# Antibody variants against proteasome assembly chaperone 3

The target is proteasome assembly chaperone 3 from Mucorales: MASTDEQVQFPLTNKQAACDIDGVHTEVLVTGFADKIFIVVTQFGRIGSLIRTTVDIAPHLATNPSSVPTTSQFLFGESSGPQSDLYMLYASSIAQAVAAMNPHEKRPILLGIALKPLDEMAEQRKVFNKVIDKVMACPVW

The starting antibody Fv, numbered sequentially along each chain: VH: QITLKESGPTLVKPTQTLTLTCTFSGFSVDTLSVAVSWIRQPPGKALEWLALIASNGLTANNPSLKSRLTVTKDTSKNQVVLTMTNMDPVDTATYYCARRIIGKIKTYWGQGTLVTVSS VL: DIQMTQSPSSLSTSVGDRVTITCRASQGKKKYLAWYQQKPGKAPKLLIYEASKLQSGVASRFSGSGSGTDFTFTISSLQPEDVATYFCQQFNLFSMTFGQGTKLEIK

Modelled complex:
């Protein structure tokens, strides 16, 4: 345990996974900091767009933590167009899933996301569900 | 086969709260990536976006009106509801609901309902 | 914030003429612009999406072009049934931004 002369440091928790989603190599990295959760989901080996998401009410006080209201903001990357709207849905849905798993998690989520654009709604839905499952298999909350 | 129908009062008095319902057929309001927008058009004027609700409950409101607007979803009735408080004669408009797929730009419009605000 | 500037605000021309309407966005959205036709008392009808793609069931005399901030809508040969107001529309995240419209009339 720390003495009077040492500064206690929070441990970093880092988890990662890789998979193929419909033949596309996909990487997930999840890192817990003291004041935020950093998540990267990429099919291009880079962060892409960065989105900060917070929950609007404490999830343990919500009637249903899995549908808690969220607020998201693009920090950098393309922030307009259909793909950016989809990334906002990812950010909001990940925050809701985290709140459902741990209703006392208060840290904002920073999501770096870069995914292949898809033309078909059924493919988009399949990839969405698989990405959420992979992120939630790497909990730091 | 996708249809959207707006319903609610056609006449509202100033200061009253407007409640409009959009009822869907041919798709579920809970379908992933589906979102519903509300848009209005005052007579002879440009269209104005009001609000959106997505399948996961994510909402967005026009900043100039956000304190007056609430959008909710009723999955069991396959409906989206717009509530707008403190109505004023300048809010007289045709109100539309529209379906959008997040990640796409195509939009499917309802037929609209005229709401008149007067004494 | 995206602002849409549409011109002209009105246009009067003859059957068979070529009609051109322009829309300028304050920020580039590549191919995310749509064109609508609206007749009095009716809901807007989508004609063109993704700047240049013709919606199913829409006559081939309608076309769209452009990218970045500058977009053009064209009717190759005006017909009597084309009398309407035409406007552009873009998305900004979940919000929608509409042009002010161009009222098209026949001389």
């Amino acid at each position: 345990m720390a003495s009077t002369d040492e500064q206690v440091q929070f441990p970093l928790t880092n988890k990662q996974a890789a998979c193929d989603i419909d033949g596309v190599h996909t990487e997930v990295l999840v890192t817990g900091f003291a004041d935020k959760i950093f998540i990267v989901v990429t099919q291009f080996g880079r962060i892409g767009s960065l989105i900060r998401t917070t929950v609007d009410i404490a999830p343990h006080l919500a009637t249903n933590p899995s549908s808690v209201p969220t607020t998201s903001q693009f920090l950098f990357g393309e922030s307009s167009g259909p793909q950016s709207d989809l990334y906002m849905l990812y950010a909001s849905s990940i925050a809701q899933a985290v709140a459902a798993m741990n209703p006392h998690e208060k840290r904002p989520i920073l999501l770096g996301i870069a995914l292949k654009p898809l033309d078909e709604m059924a493919e988009q839905r399949k990839v969405f569900n698989k990405v959420i499952d992979k992120v939630m298999a790497c909990p730091v909350w | 086969q996708i249809t959207l129908k707006e319903s609610g009062p056609t006449l509202v008095k100033p200061t009253q709260t407007l409640t409009l319902t959009c009822t869907f057929s041919g798709f579920s309001v809970d379908t992933l990536s589906v979102a519903v927008s509300w848009i209005r058009q005052p007579p002879g004027k440009a269209l104005e976006w009001l609000a959106l609700i997505a399948s996961n409950g994510l909402t967005a409101n026009n900043p100039s009106l956000k304190s007056r607007l609430t959008v909710t979803k009723d999955t069991s009735k396959n409906q989206v509801v717009l509530t707008m408080t403190n109505m004023d004669p300048v809010d007289t408009a045709t109100y539309y609901c529209a379906r959008r797929i997040i990640g796409k730009i195509k939009t499917y419009w309802g037929q609209g309902t005229l709401v008149t605000v007067s004494s | 914030d995206i602002q849409m500037t549409q011109s002209p605000s009105s246009l009067s021309t003859s059957v068979g003429d070529r009609v051109t309407i322009t829309c300028r966005a304050s920020q580039g959205k590549k191919k995310y612009l749509a064109w609508y036709q609206q007749k009095p008392g009716k809901a807007p009808k989508l004609l063109i999406y993704e700047a240049s793609k013709l919606q199913s069931g829409v006559a081939s005399r309608f076309s769209g072009s452009g990218s970045g901030t500058d977009f053009t809508f064209t009717i190759s040969s005006l017909q009597p049934e084309d009398v309407a107001t035409y406007f552009c529309q873009q998305f900004n995240l979940f919000s929608m931004t509409f042009g002010q419209g161009t009222k098209l009339e026949i001389k």

Every structure and outcome here is a computed prediction, and none has been measured.

Variant 1. Heavy Ala54, which grazes target Leu89, changes to Gly, and light Leu93, which rests against target Phe74 and Met88, changes to Phe. Does the pair reduce predicted binding? Result: Yes, it reduces it, so the starting design remains the parent, the best design so far. The variant has no reliable pose. Gly may loosen its loop or Phe may crowd the interface, but the effects cannot be separated.

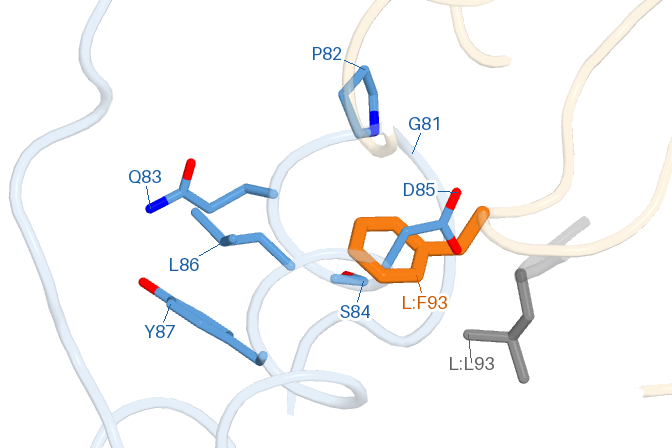
Light Leu93 to Phe, overlaid on the parent's pose, with the old side chain gray, the new one orange and target residues, including Ser84 and Asp85, blue. Here and below, any dashes link polar atoms that lie close in one sampled model; the text goes by what most predictions agree on, which may be fewer bonds.

Variant 2. Say we mutate only light Leu93 to Tyr, beside target Phe74 and Met88. Gain, loss or no real change in predicted binding? Result: Loss, and the parent stays. The antibody cannot be placed with confidence. Both aromatic replacements appear in poorer variants, suggesting that this nonpolar patch suits Leu better than a large ring.

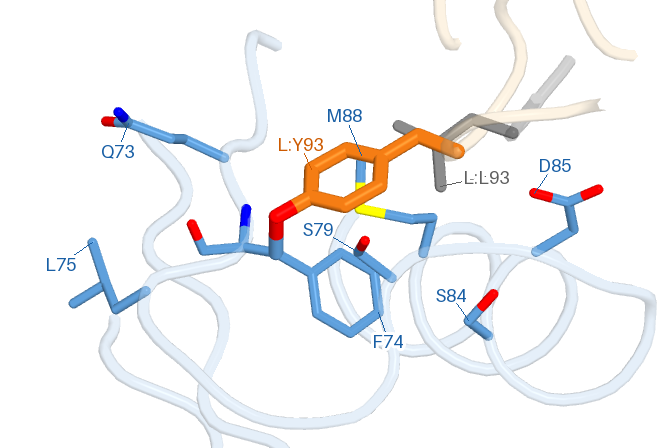
Light Leu93 to Tyr, with target Phe74, Asp85 and Met88.

Variant 3. Heavy Leu58, in CDR-H2, lies against Ser92 on a target helix. Is predicted binding preserved with heavy Leu58 to Asp? Result: No, it is reduced, and Leu is kept. The pose is uncertain, but one plausible cost is partly burying a negative charge that prefers to remain in water.

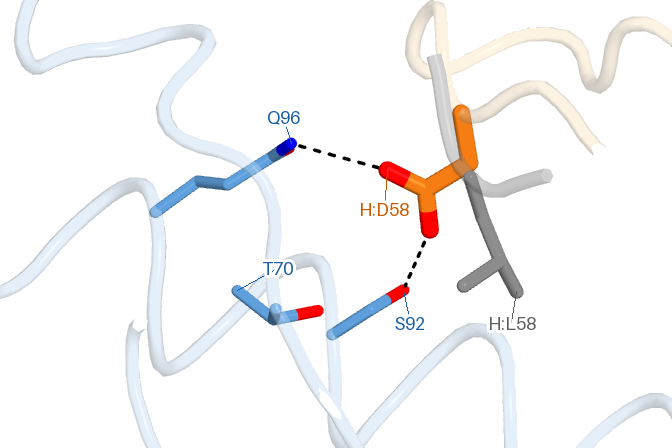
Heavy Leu58 to Asp, with target Thr70, Ser92 and Gln96.

Variant 4. Heavy Ile102, in CDR-H3, nestles against the helical target residues Asp85, Leu86 and Leu89, and has a backbone hydrogen bond to target Gln124. Does heavy Ile102 to Trp reduce predicted binding? Result: Yes, and the parent is unchanged. No dependable pose emerges. The broad indole ring is probably too large for the space Ile fills along the helix.

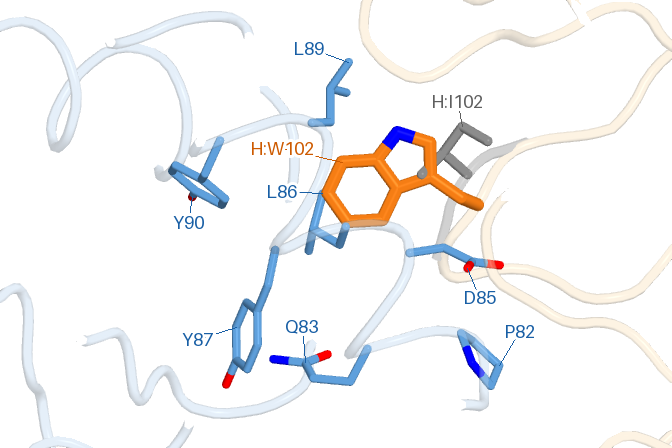
Heavy Ile102 to Trp, overlaid on the parent's pose, with target Asp85, Leu86 and Leu89.

Variant 5. Heavy Thr31 brushes target Arg125, while heavy Gly103 lightly touches target Pro82, Asp85, Leu86 and Gln124. Say we introduce heavy Thr31 to Tyr and heavy Gly103 to Asp. Is the prediction a gain, a loss or no real change? Result: A loss, and neither is kept. The model settles on no clear arrangement. Asp may be crowded or repelled by target Asp85, though the bulky Tyr could also be responsible.

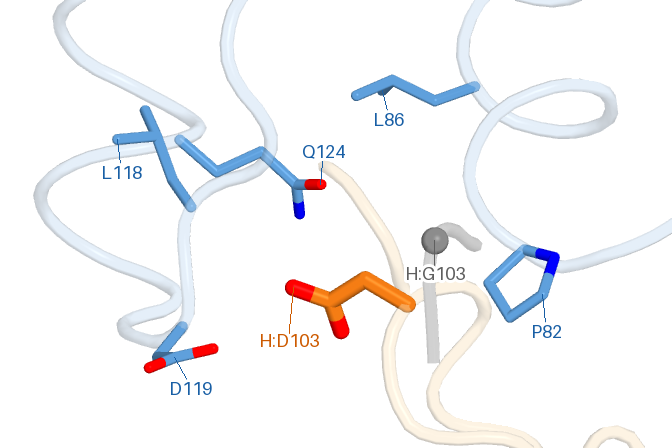
Heavy Gly103 to Asp, overlaid on the parent's pose, with target Pro82, Leu86 and Gln124.

Variant 6. Light Lys29, in CDR-L1, leans on Ser80 in a target loop. Is predicted binding preserved with light Lys29 to Met? Result: Yes, essentially preserved, and the parent stays. Met finds no lasting contact, while light Phe94 gains a backbone hydrogen bond to target Asp85. The positive charge of Lys seems dispensable here.

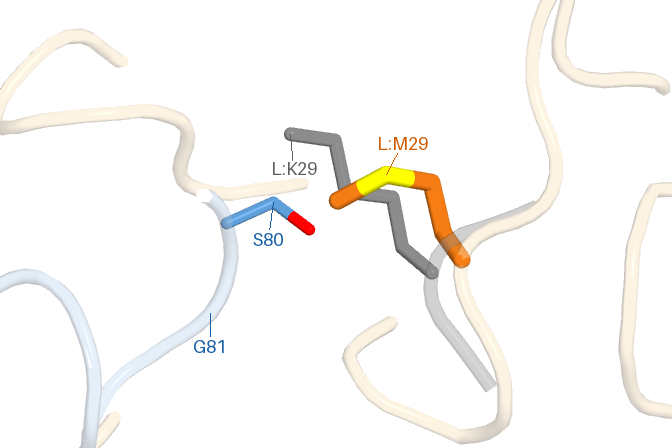
Light Lys29 to Met, with target Ser80 and Gly81.

Variant 7. Does light Lys29 to Ile, at the same contact with target Ser80, reduce predicted binding? Result: No, it increases it, and this variant becomes the parent. Ile has no stable target contact in this model, but light Leu93 and Phe94 both gain backbone hydrogen bonds to target Asp85. Since Met also removes the charge without a benefit, the branched shape of Ile may help indirectly, by positioning the neighboring CDR-L3 loop.

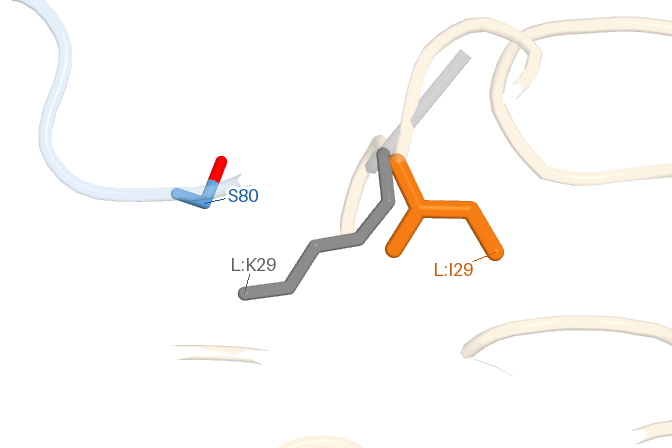
Light Lys29 to Ile, with target Ser80.

Variant 8. Heavy Ile101 contacts target Met121, and light Phe91 lies against target Gly81, Pro82 and Asp85. Say we combine heavy Ile101 to Val with light Phe91 to Arg. Gain, loss or no real change in modelled binding? Result: A large loss, and both are dropped. There is no trustworthy pose to inspect. Val shortens a hydrophobic contact and Arg puts a charge in place of an aromatic ring, so either could contribute.

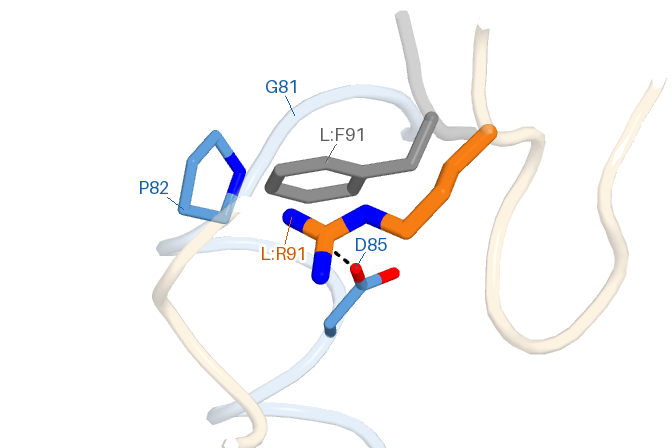
Light Phe91 to Arg, with target Gly81, Pro82 and Asp85.

Variant 9. Heavy Ser33, in CDR-H1, hydrogen bonds to target Gln124. Is predicted binding preserved with heavy Ser33 to Leu? Result: Preserved and greatly improved, making this the new parent. Leu fits against the helical target residues Gln124, Arg125 and Phe128. The Ser hydrogen bond disappears, as does the backbone bond from heavy Ile102 to target Gln124. Covering the Phe ring and the nonpolar stems of Gln and Arg probably outweighs those losses.

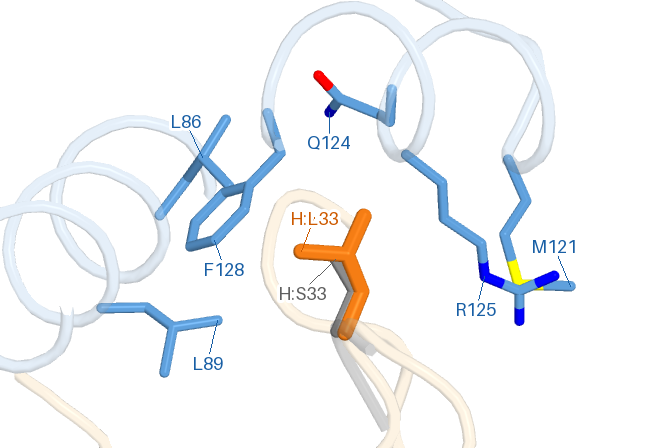
Heavy Ser33 to Leu, with target Gln124, Arg125 and Phe128.

Variant 10. Heavy Gly103 shares a backbone hydrogen bond with target Pro82. Heavy Lys104 bonds to the backbone of target Leu118 and Asp119, and also rests against the latter in a salt bridge. Do heavy Gly103 to Met and heavy Lys104 to Arg reduce predicted binding? Result: Yes, sharply, and the parent stays. The pose is unresolved. Both variants that replace this Gly fare worse, hinting that a side chain has little room there, although neither tests it alone.

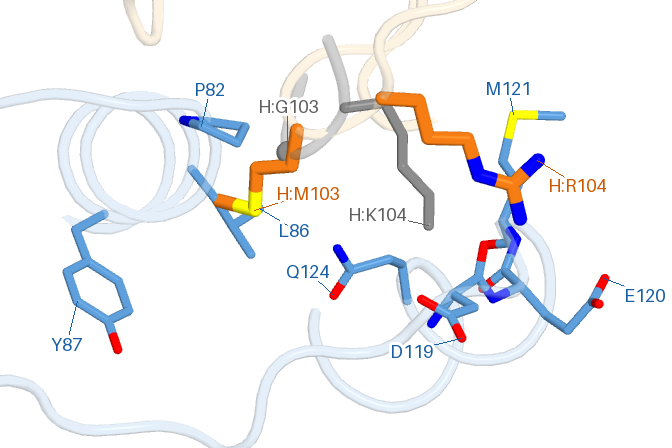
Heavy Gly103 to Met and heavy Lys104 to Arg, overlaid on the parent's pose, with target Pro82, Leu86 and Asp119.

Variant 11. Say we change heavy Lys104, the salt bridge partner of target Asp119, to Gln, and light Tyr32, which covers target Gly81 and Pro82, to His. Gain, loss or no real change in predicted binding? Result: Gain, and both enter the parent. Gln gives up the salt bridge but still bonds to the backbone of target Asp119. His keeps the contacts of Tyr, and light Phe91 gains a backbone-to-backbone hydrogen bond with target Gly81. The smaller ring may let the target loop settle closer, but neither mutation can be credited alone.

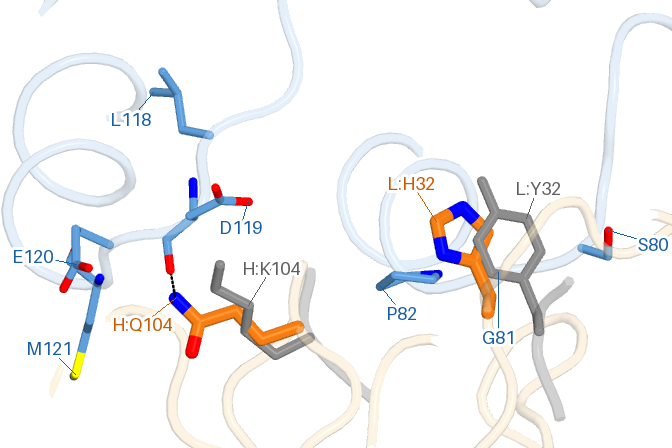
Heavy Lys104 to Gln and light Tyr32 to His, with target Gly81, Pro82, Leu118 and Asp119.

Variant 12. Heavy Thr31 only skims target Met121 and Arg125. Is predicted binding preserved with heavy Thr31 to Asp? Result: Preserved and improved, so Asp is carried forward. It makes only glancing contact with target Arg125, but heavy Leu32 gains a backbone hydrogen bond to that residue. Heavy Leu33 now reaches target Leu86 and heavy Gln104 bonds to the backbone of target Leu118, while heavy Asn56 loses its packing against target Leu89. Attraction between Asp and Arg may help seat the loop, though no salt bridge appears.

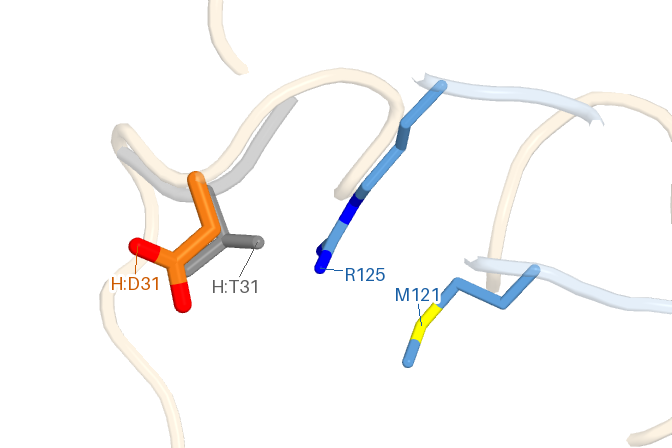
Heavy Thr31 to Asp, with target Met121 and Arg125.

Variant 13. Light Phe91 now touches target Gly81 and shares a backbone hydrogen bond with it. Does light Phe91 to Arg alone reduce predicted binding? Result: No, it holds, and the parent keeps Phe. The backbone bond survives. Light His32 and Asn92 add contacts with target Ser80 and Ser79 respectively, perhaps offsetting a lost salt bridge between light Lys53 and target Asp119. This casts suspicion on heavy Ile101 to Val in variant 8, although the parent has changed since then.

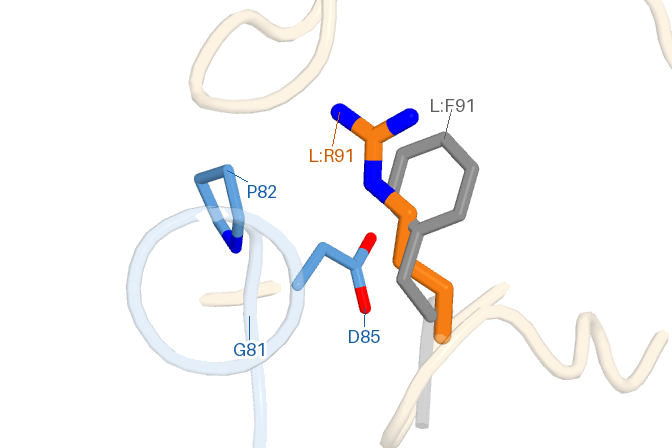
Light Phe91 to Arg, with target Gly81, Pro82 and Asp85.

Variant 14. Heavy Leu58 sits against target Ser92, and light Phe94 against target Asp85 and Met88. Say we introduce heavy Leu58 to Asn and light Phe94 to Tyr. Is the prediction a gain, a loss or no real change? Result: No real change, and neither is adopted. Both keep their packing and add hydrogen bonds, Asn to target Ser92 and Tyr to the backbone of target Leu89. Among other shifts, heavy Asn56 loses a bond to target Gln96, and heavy Gln104 trades its bond to target Leu118 for contact with target Met121. The new bonds may simply repay these losses and the cost of shedding water.

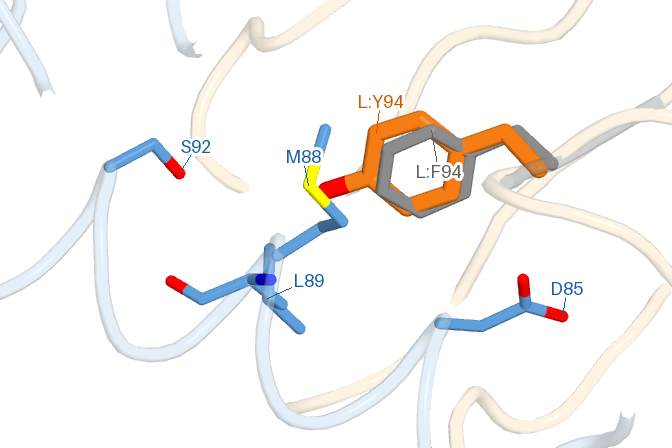
Light Phe94 to Tyr, with target Asp85, Met88, Leu89 and Ser92.

Variant 15. Heavy Leu33 lies among target Leu86, Gln124, Arg125 and Phe128. Is predicted binding preserved with heavy Leu33 to Ser? Result: No, it is reduced, and Leu stays. Ser scarcely reaches the target. Heavy Ile102 regains its backbone bond to target Gln124, but light Ile29 and Asn92 lose contacts that the parent makes with target Ser80 and Ser79. This supports the inference that filling the site matters more than the recovered hydrogen bond.

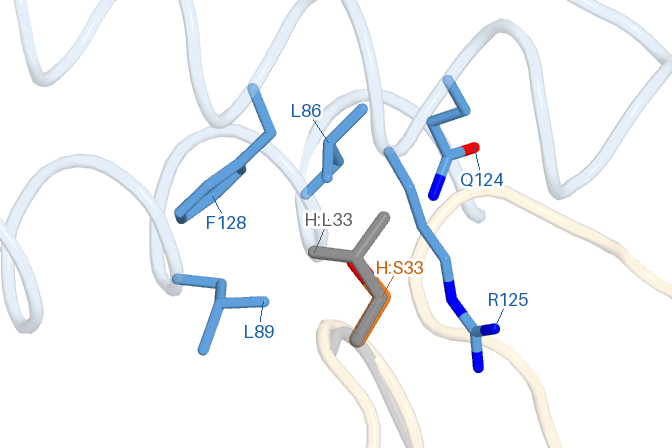
Heavy Leu33 to Ser, with target Leu86, Gln124, Arg125 and Phe128.

The best design overall is variant 12, predicted to bind far better than the start. It carries heavy Thr31 to Asp, Ser33 to Leu and Lys104 to Gln, with light Lys29 to Ile and Tyr32 to His.

Its sequence is: VH: QITLKESGPTLVKPTQTLTLTCTFSGFSVDDLLVAVSWIRQPPGKALEWLALIASNGLTANNPSLKSRLTVTKDTSKNQVVLTMTNMDPVDTATYYCARRIIGQIKTYWGQGTLVTVSS VL: DIQMTQSPSSLSTSVGDRVTITCRASQGIKKHLAWYQQKPGKAPKLLIYEASKLQSGVASRFSGSGSGTDFTFTISSLQPEDVATYFCQQFNLFSMTFGQGTKLEIK

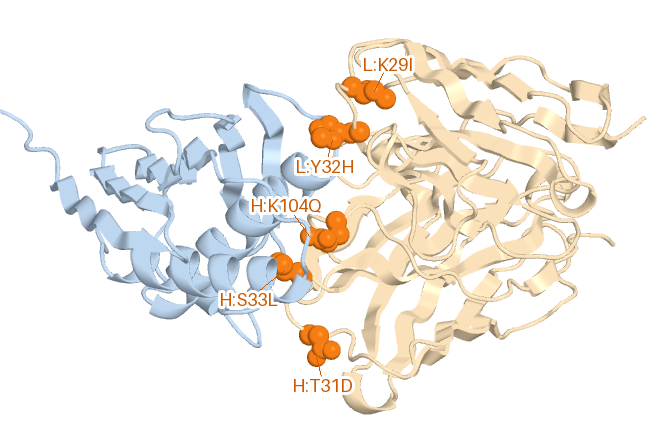
The whole final complex, with the target pale blue, the binder pale orange and side chains that differ from the start as orange spheres.

Against this target's helices, the predictions favor medium-sized aliphatic side chains. Heavy Leu32 and Leu33 cover target Arg125 and Phe128, heavy Ile101 meets target Met121, and heavy Ile102 lies along target Leu86 and Leu89. Light Leu93 joins the aromatic light Phe94 around target Met88.

Polar contacts surround this packing in the model. Target Asp85 takes a salt bridge from heavy Arg100 and backbone hydrogen bonds from light Leu93 and Phe94. Heavy Asn56 bonds to target Ser92, Ser93 and Gln96, while light Lys30 and Lys53 pair with target Glu78 and Asp119. The predictions also favor acidic heavy Asp31 near target Arg125, branched light Ile29 beside target Ser80, and heavy Gln104 together with light His32 against the target's loops.

They weigh against large rings in place of light Leu93 or heavy Ile102, a negative charge in place of heavy Leu58, and a small polar residue in place of heavy Leu33. Keeping heavy Gly103 and Ile101 also looks prudent, though that evidence comes only from paired mutations.